# Nanobody binding to a ketosteroid isomerase-like protein

Target, the ketosteroid isomerase-like protein from Hephaestia caeni: MTDTPESMNLLADRFFTAVEAGDIDMIANIYAEDGIIWKSFDEIETTAAQSLAYLAGARGRLRDVKYKNIRRSVFAGGFVQQHRYTCIRRSDGKAFDFPACLVVTVQDNRFVRIEEYYDSTNRKELISGD

Starting nanobody (VHH), numbered sequentially along the chain: QVQLQESGGGLVQAGGSLRLSCAASGSLSNMLLIGWYRQAPGKQRELVAHSIIGDIPKYADSVKGRFTISRDNAKNTVYLQMNSLKPEDTAVYYCNALLIINPKGWKRYWGQGTQVTVSS

Here is the predicted structure of the unmutated complex.
């Protein structure tokens, strides 16, 4: 059901809305079980299961998670999305706002690979306040 | 293989309270989320409450302020305290868990359900 740009956009919208809401059920329905998440700052591949577990704890660490200024380009088999990621860290109330670019590979209406590109300084600072 | 067993359902008057229990055969710390869904006759199964590891609980709008989910990790049990019950809360209540299957994948487990009936 992702063989049209409209269906790909619907899937992507559902995913990012689910992340903002902490909707782990929906994220688990969208991730492929053998899916991989890769991040530019450390170049480590994590499994979809590891990512799902990390996201499940996110609402205890962060509030007001939003994807802003979304620009998305759909291609056969996936999409590229540029956005700003904003949140507030619960431990000290610090606000974060940084740009990111995601390349997502989709098979059978599931995310099989997510490659995340963002400024490592901002990401490392966000993680360190945990 | 995880088994989930609900208990605590029954018949109660509107305005009353019930406490549901869901006993898990495995450690709650291995469950990414565990919680409650309900299904009234002729309706789709709907979320009631989730206890999510490392996060605050999530509730359906229709039950916020009336229902409270809690965990007892030592007993591998999740509770749903239901207060100010209304006839529209009548349903079969199901325990549900999402468990990471290391190192890849996850599984959902469902209990058999417990009937809650709220009379006016």
């Amino acid at each position: 059901m992702t063989d049209t740009p409209e269906s790909m956009n619907l899937l992507a919208d559902r995913f990012f809305t689910a992340v903002e809401a902490g909707d782990i059920d929906m994220i688990a329905n969208i991730y492929a079980e053998d899916g991989i998440i890769w991040k530019s700052f450390d170049e480590i591949e994590t499994t979809a299961a590891q990512s799902l577990a990390y996201l499940a704890g996110a609402r205890g660490r962060l509030r007001d998670v939003k994807y802003k200024n979304i620009r998305r380009s759909v291609f056969a088999g996936g999409f590229v999305q540029q956005h700003r990621y904003t949140c507030i860290r619960r431990s000290d109330g610090k606000a974060f706002d940084f740009p990111a670019c995601l390349v997502v590979t989709v098979q059978d209406n599931r995310f099989v690979r997510i490659e995340e590109y963002y400024d490592s300084t901002n990401r490392k600072e966000l993680i360190s306040g945990d | 293989q995880v088994q989930l067993q609900e208990s605590g359902g029954g018949l109660v008057q509107a305005g009353g309270s019930l406490r549901l229990s869901c006993a898990a055969s495995g450690s709650l710390s291995n469950m990414l989320l565990i919680g409650w869904y309900r299904q009234a006759p002729g309706k789709q199964r709907e979320l009631v409450a989730h206890s999510i590891i490392g996060d605050i609980p999530k509730y359906a709008d229709s039950v916020k302020g009336r229902f409270t989910i809690s965990r007892d990790n030592a007993k591998n049990t999740v509770y749903l305290q239901m207060n100010s019950l209304k006839p529209e809360d009548t349903a079969v209540y199901y325990c549900n868990a999402l468990l990471i299957i290391n190192p890849k994948g996850w599984k959902r487990y469902w209990g058999q359900g417990t009937q809650v009936t709220v009379s006016s």

All complexes described here were modelled, and every binding outcome is a prediction drawn from them rather than a measurement.

## The CDR3 and CDR1 loops

The W106V substitution reduced predicted affinity for the target relative to the starting design, which served as the reference. The binder's Trp106, in CDR3, had lain against target Ala28, Tyr31, Glu33, Ala48, Ala49 and Leu52. Valine is probably too small to cover that broad, largely nonpolar patch, and the mutant could not be placed reliably on the target.

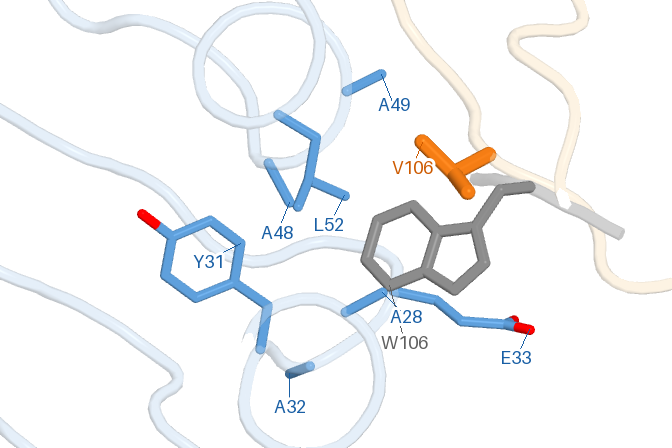
W106V near target Ala28, Tyr31, Glu33 and Leu52, with the old side chain gray, the new one orange and target residues blue. Only one of the repeated predictions is pictured each time, with dashes for its possible hydrogen bonds; the text counts only contacts that most of the models share.

With L98G+R108G, the binder's modelled hold on the target loosened. In CDR3, Leu98 had only grazed target Ile24, Ala28 and Leu52, whereas Arg108 had formed a salt bridge with target Asp25 and a hydrogen bond to its backbone. No dependable binding mode emerged. Losing the charge pair is a plausible cause, but the glycines could also have made the loop floppier, and neither was tested alone.

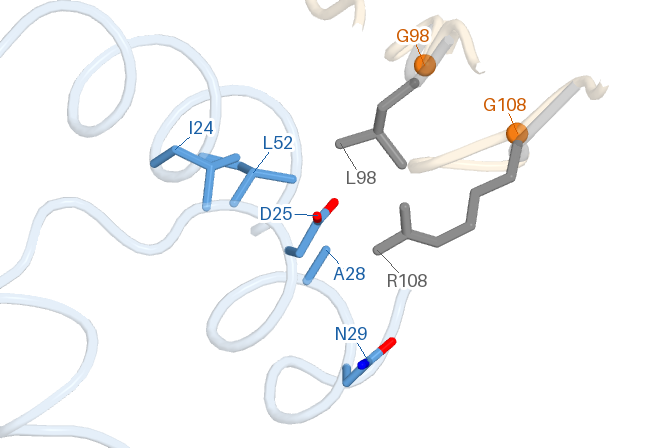
L98G+R108G laid onto the reference pose, near target Ile24, Asp25, Ala28 and Leu52.

As a result of I100R, computed affinity decreased. The binder's Ile100, also in CDR3, had rested on Ala49 of a target helix. An alanine methyl group offers nothing to balance arginine's charge, which may be why the mutant's position on the target was uncertain.

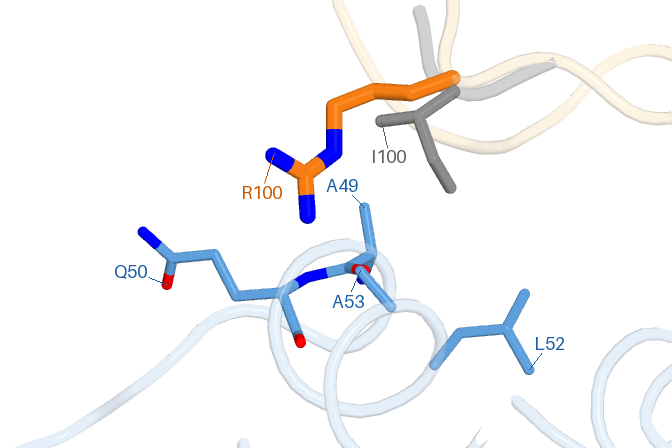
I100R laid onto the reference pose, near target Ala49, Gln50, Leu52 and Ala53.

Given L33E, the binder was expected to bind the target worse. Its Leu33, in CDR1, had made only faint contact with target Asp25. Glutamate there would bring one negative charge near another, so repulsion is a reasonable inference, although the model gave no trustworthy arrangement in which to check it.

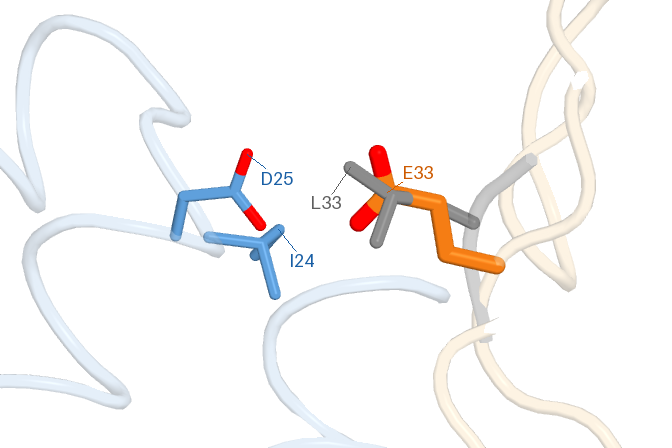
L33E near target Ile24 and Asp25.

## CDR2 and the target's Ala21 to Asp25 stretch

As a variant of the reference, K58I was a stronger predicted binder. In CDR2, Lys58 had donated a hydrogen bond to the backbone of target Ala21, while isoleucine lay against target Asp23 instead. Elsewhere, binder Leu33 and His50 gained contact with target Asp25, and binder Ile52 with target Ile24. Closer packing along this stretch apparently outweighed the lost bond, and the mutant became the reference.

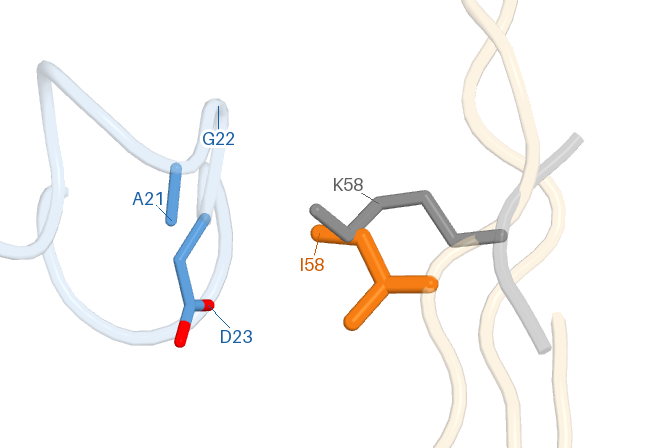
K58I near target Ala21, Gly22 and Asp23.

The binder bearing I52T+I58Y outperformed the reference in predicted binding. Tyr58 reached target Ala21 as well as Asp23, while the smaller Thr52 kept target Ala56 but gave up Ile24. Binder His50 now leaned on Ile24 and hydrogen-bonded to its backbone. In exchange, binder Leu32 lost Ile24, and binder Asp55 lost a hydrogen bond to the backbone of target Arg59. The ring's wider coverage may have helped, though this mutant could not separate the substitutions. Both were carried forward.

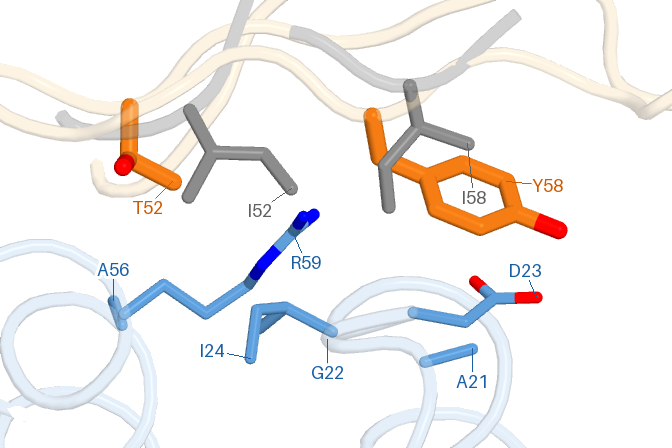
I52T+I58Y near target Ala21, Asp23, Ile24 and Ala56.

The Y58F substitution was about neutral with respect to predicted affinity. Phenylalanine covered target Ala21 and Asp23 as tyrosine had, although the binder's framework residue Tyr37 stopped packing against target Asp25. In this background the ring seemed to matter more than its hydroxyl. The reference kept Tyr58.

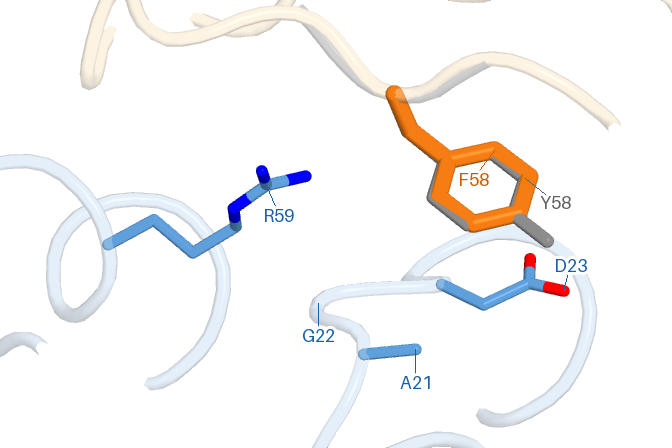
Y58F near target Ala21, Gly22 and Asp23.

## The helical face around target Ala49 and Leu52

With I100R, now made in the updated reference, the modelled hold on the target loosened greatly. Binder Ile100 had still been resting on target Ala49, and arginine again left the complex poorly defined. The CDR2 changes evidently did not compensate for a long, charged side chain at this nonpolar spot.

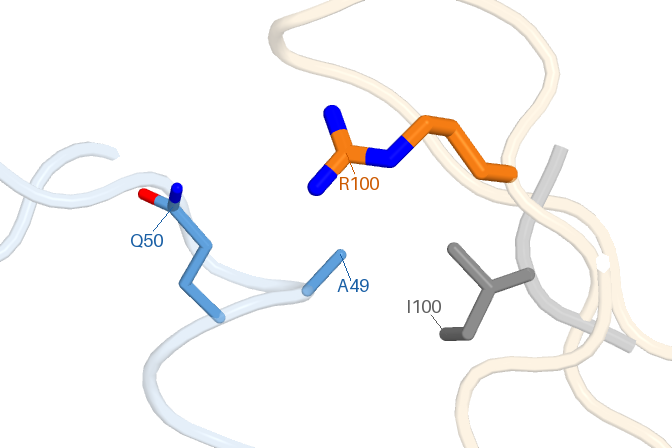
I100R near target Ala49 and Gln50.

As a result of L32S+L98M, computed affinity decreased sharply, and no convincing complex was obtained. The binder's Leu32, in CDR1, had sat against target Leu52 and Ala53, while its Leu98 merely brushed target Ala28. Replacing a hydrophobic contact with small, polar serine looked more disruptive than exchanging leucine for methionine, but their separate effects remained unknown.

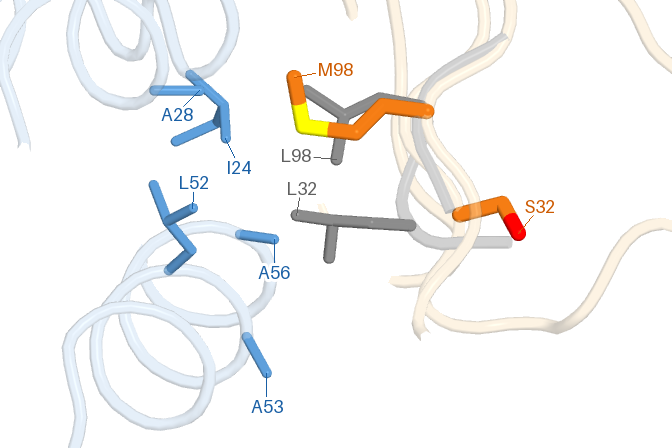
L32S+L98M laid onto the reference pose, near target Ala28, Leu52 and Ala53.

## Around target Asp23, Ile24 and Glu33

Given Y58R, the binder was expected to bind the target worse. Arginine formed a salt bridge with target Asp23, and binder Thr52 gained a hydrogen bond to the backbone of target Ala56. However, position 58 no longer covered target Ala21, and binder His50 lost both its packing and its hydrogen bond at target Ile24. A charge pair, probably exposed to water, seemed a poor trade for the fit that the ring supported.

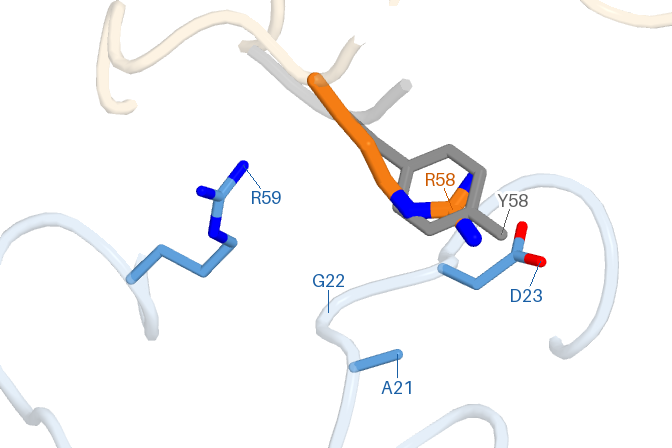
Y58R near target Ala21, Gly22 and Asp23.

As a variant of the reference, G105E was a far weaker predicted binder. Gly105, in CDR3, had just skimmed target Glu33 and Ala49, and the new glutamate placed its negative charge close to that of Glu33. Binder Trp106 lost target Tyr31, and binder Arg108 lost its hydrogen bond to the backbone of target Asp25. Repulsion probably disturbed the loop, perhaps along with the loss of glycine's conformational freedom. A new hydrogen bond from the backbone of binder Pro103 to target Thr47 did not make up for it.

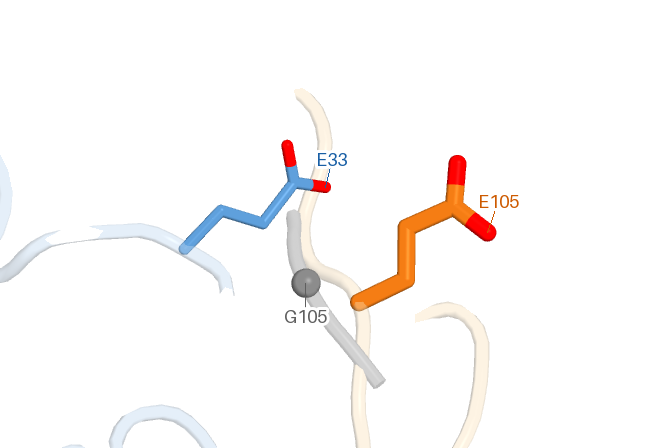
G105E near target Glu33.

The binder bearing H50V underperformed the reference in predicted binding. Its His50, in CDR2, had pressed against target Ile24 and hydrogen-bonded to that residue's backbone. Valine, shorter and unable to form a side-chain hydrogen bond, made no lasting contact, and binder Thr52 also came away from target Ala56. The position appeared to need reach and a polar group.

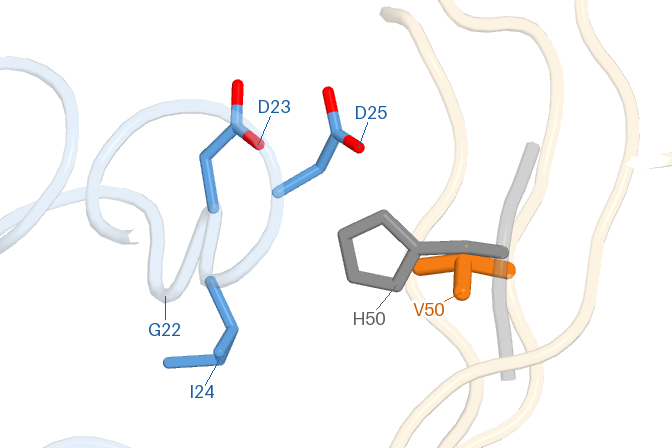
H50V near target Asp23, Ile24 and Asp25.

## CDR2 between target Gly22 and Gly60

The P57D substitution enhanced predicted affinity for the target. Binder Pro57 had scarcely met target Arg59, and aspartate made no persistent contact, so direct interactions did not explain the gain. Binder His50 added packing on target Asp23 and a hydrogen bond to the Asp25 backbone, and binder Thr52 reached target Ile24. Meanwhile, binder Leu33 and Ile56 left target Asp25 and Arg59, respectively. Removing proline's backbone constraint may have let CDR2 settle differently. This mutant became the reference.

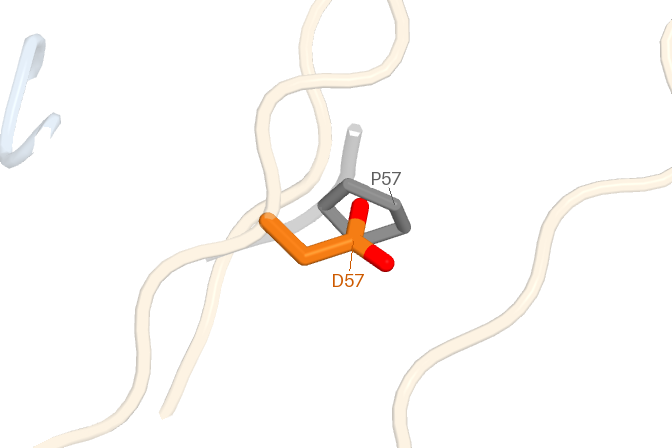
P57D, with no target residue close enough to be drawn.

With Y58I, the binder's modelled hold on the target loosened. In the current reference, Tyr58 spanned target Ala21, Gly22 and Asp23 and hydrogen-bonded to Asp23, whereas isoleucine retained only packing on Asp23. Binder His50 lost its grip on target Ile24 and framework Leu47 left target Asp25, although binder Leu33 and Ile56 regained Asp25 and Arg59. Isoleucine had improved on lysine earlier, but a flat ring apparently suited this target loop better still.

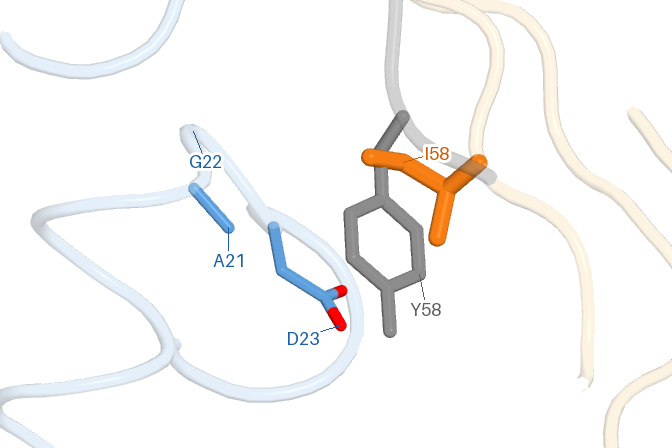
Y58I near target Ala21, Gly22 and Asp23.

As a result of I56V+N102S, computed affinity held roughly steady. Binder Ile56 had touched target Gly22, Ala56 and Gly60, while valine touched Gly22 and Ile24. Neither asparagine nor serine at CDR3 position 102 engaged the target consistently. Binder His50 traded its Asp23 packing and Asp25 backbone bond for a hydrogen bond to the Gly22 backbone, and binder Lys104 reached target Thr47. These shifts seemed to cancel out, and the reference was unchanged.

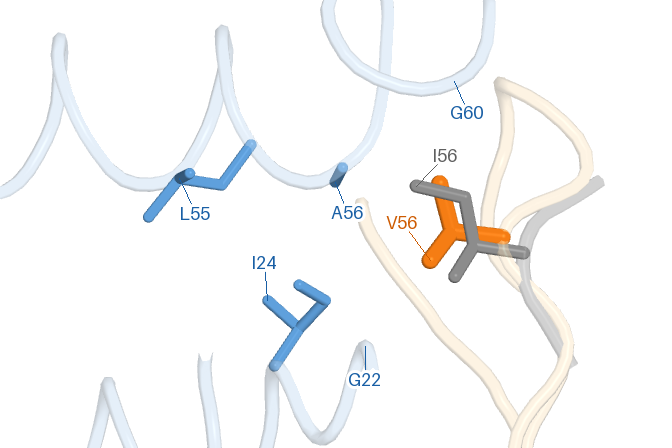
I56V near target Gly22, Ile24, Ala56 and Gly60.

Given I56V+Y58I, the binder was expected to bind the target worse. Val56 lay against target Arg59 instead of Gly22, Ala56 and Gly60. Ile58 touched target Ala21 and Asp23 but lacked tyrosine's Gly22 contact and hydrogen bond. Binder His50 and Leu47 again lost target Ile24 and Asp25, respectively, while binder Leu33 regained Asp25. Since Y58I alone had caused similar losses, it was the likelier cause.

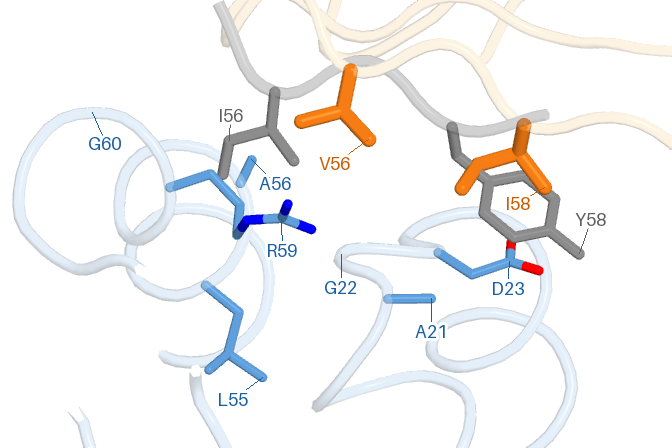
I56V+Y58I near target Ala21, Gly22, Asp23, Ala56 and Arg59.

As a variant of the reference, G54A was predicted to be an about equally effective binder. The backbone of binder Gly54 had hydrogen-bonded to that of target Ala56, whereas alanine only lightly touched target Ala56 and Gly57. Contacts of binder His50, Thr52 and Ile56 with target Asp23, Ile24 and Gly22 lapsed, while binder Leu33 and Ile56 picked up target Asp25 and Arg59. The loop appeared to absorb the methyl group by rearranging, and the substitution was not kept.

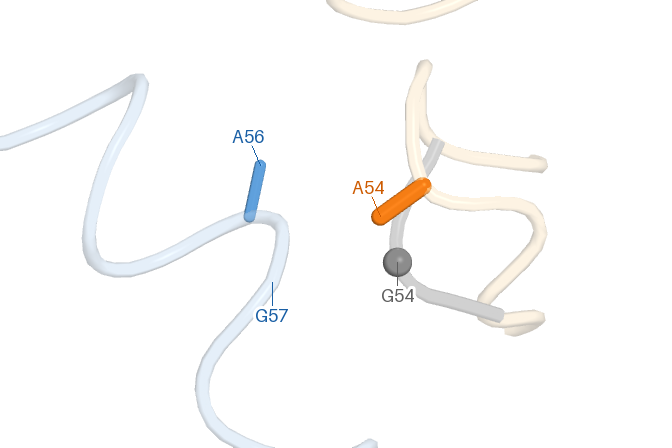
G54A near target Ala56 and Gly57.

## The interface as a whole

The best design carried I52T+P57D+K58Y relative to the start. It was predicted to bind far better than the starting nanobody, with a confidently modelled interface.

Final design: QVQLQESGGGLVQAGGSLRLSCAASGSLSNMLLIGWYRQAPGKQRELVAHSTIGDIDYYADSVKGRFTISRDNAKNTVYLQMNSLKPEDTAVYYCNALLIINPKGWKRYWGQGTQVTVSS

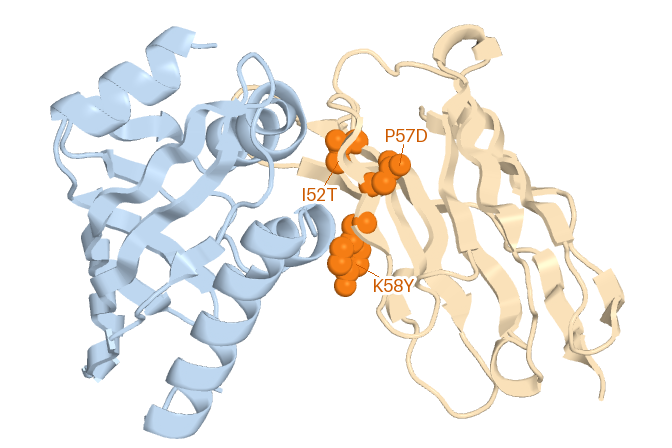
The whole final complex, with the target pale blue, the binder pale orange and side chains that differ from the start as orange spheres.

The predictions favored hydrophobic cover for the target's alanine-rich helices. That meant a large aromatic at binder position 106 across target Ala28, Tyr31, Ala48, Ala49 and Leu52, isoleucine at 100 against Ala49, and probably leucine at 32 against Leu52 and Ala53.

Along target Ala21 to Asp25, they favored an aromatic ring at binder position 58 and histidine at 50, which could both pack and hydrogen-bond to the target backbone. Binder Arg108 and Tyr37 supplied polar partners for target Asp25, though neither was changed alone. Aspartate was preferred to proline at binder position 57, apparently for indirect reasons, while conservative changes at 54, 56 and 102 brought no gain.

The changes the models disfavored were shrinking binder Trp106 or His50, putting arginine against target Ala49, trading the ring at 58 for a salt bridge or a branched side chain, and placing acidic residues at binder positions 33 or 105, beside target Asp25 and Glu33.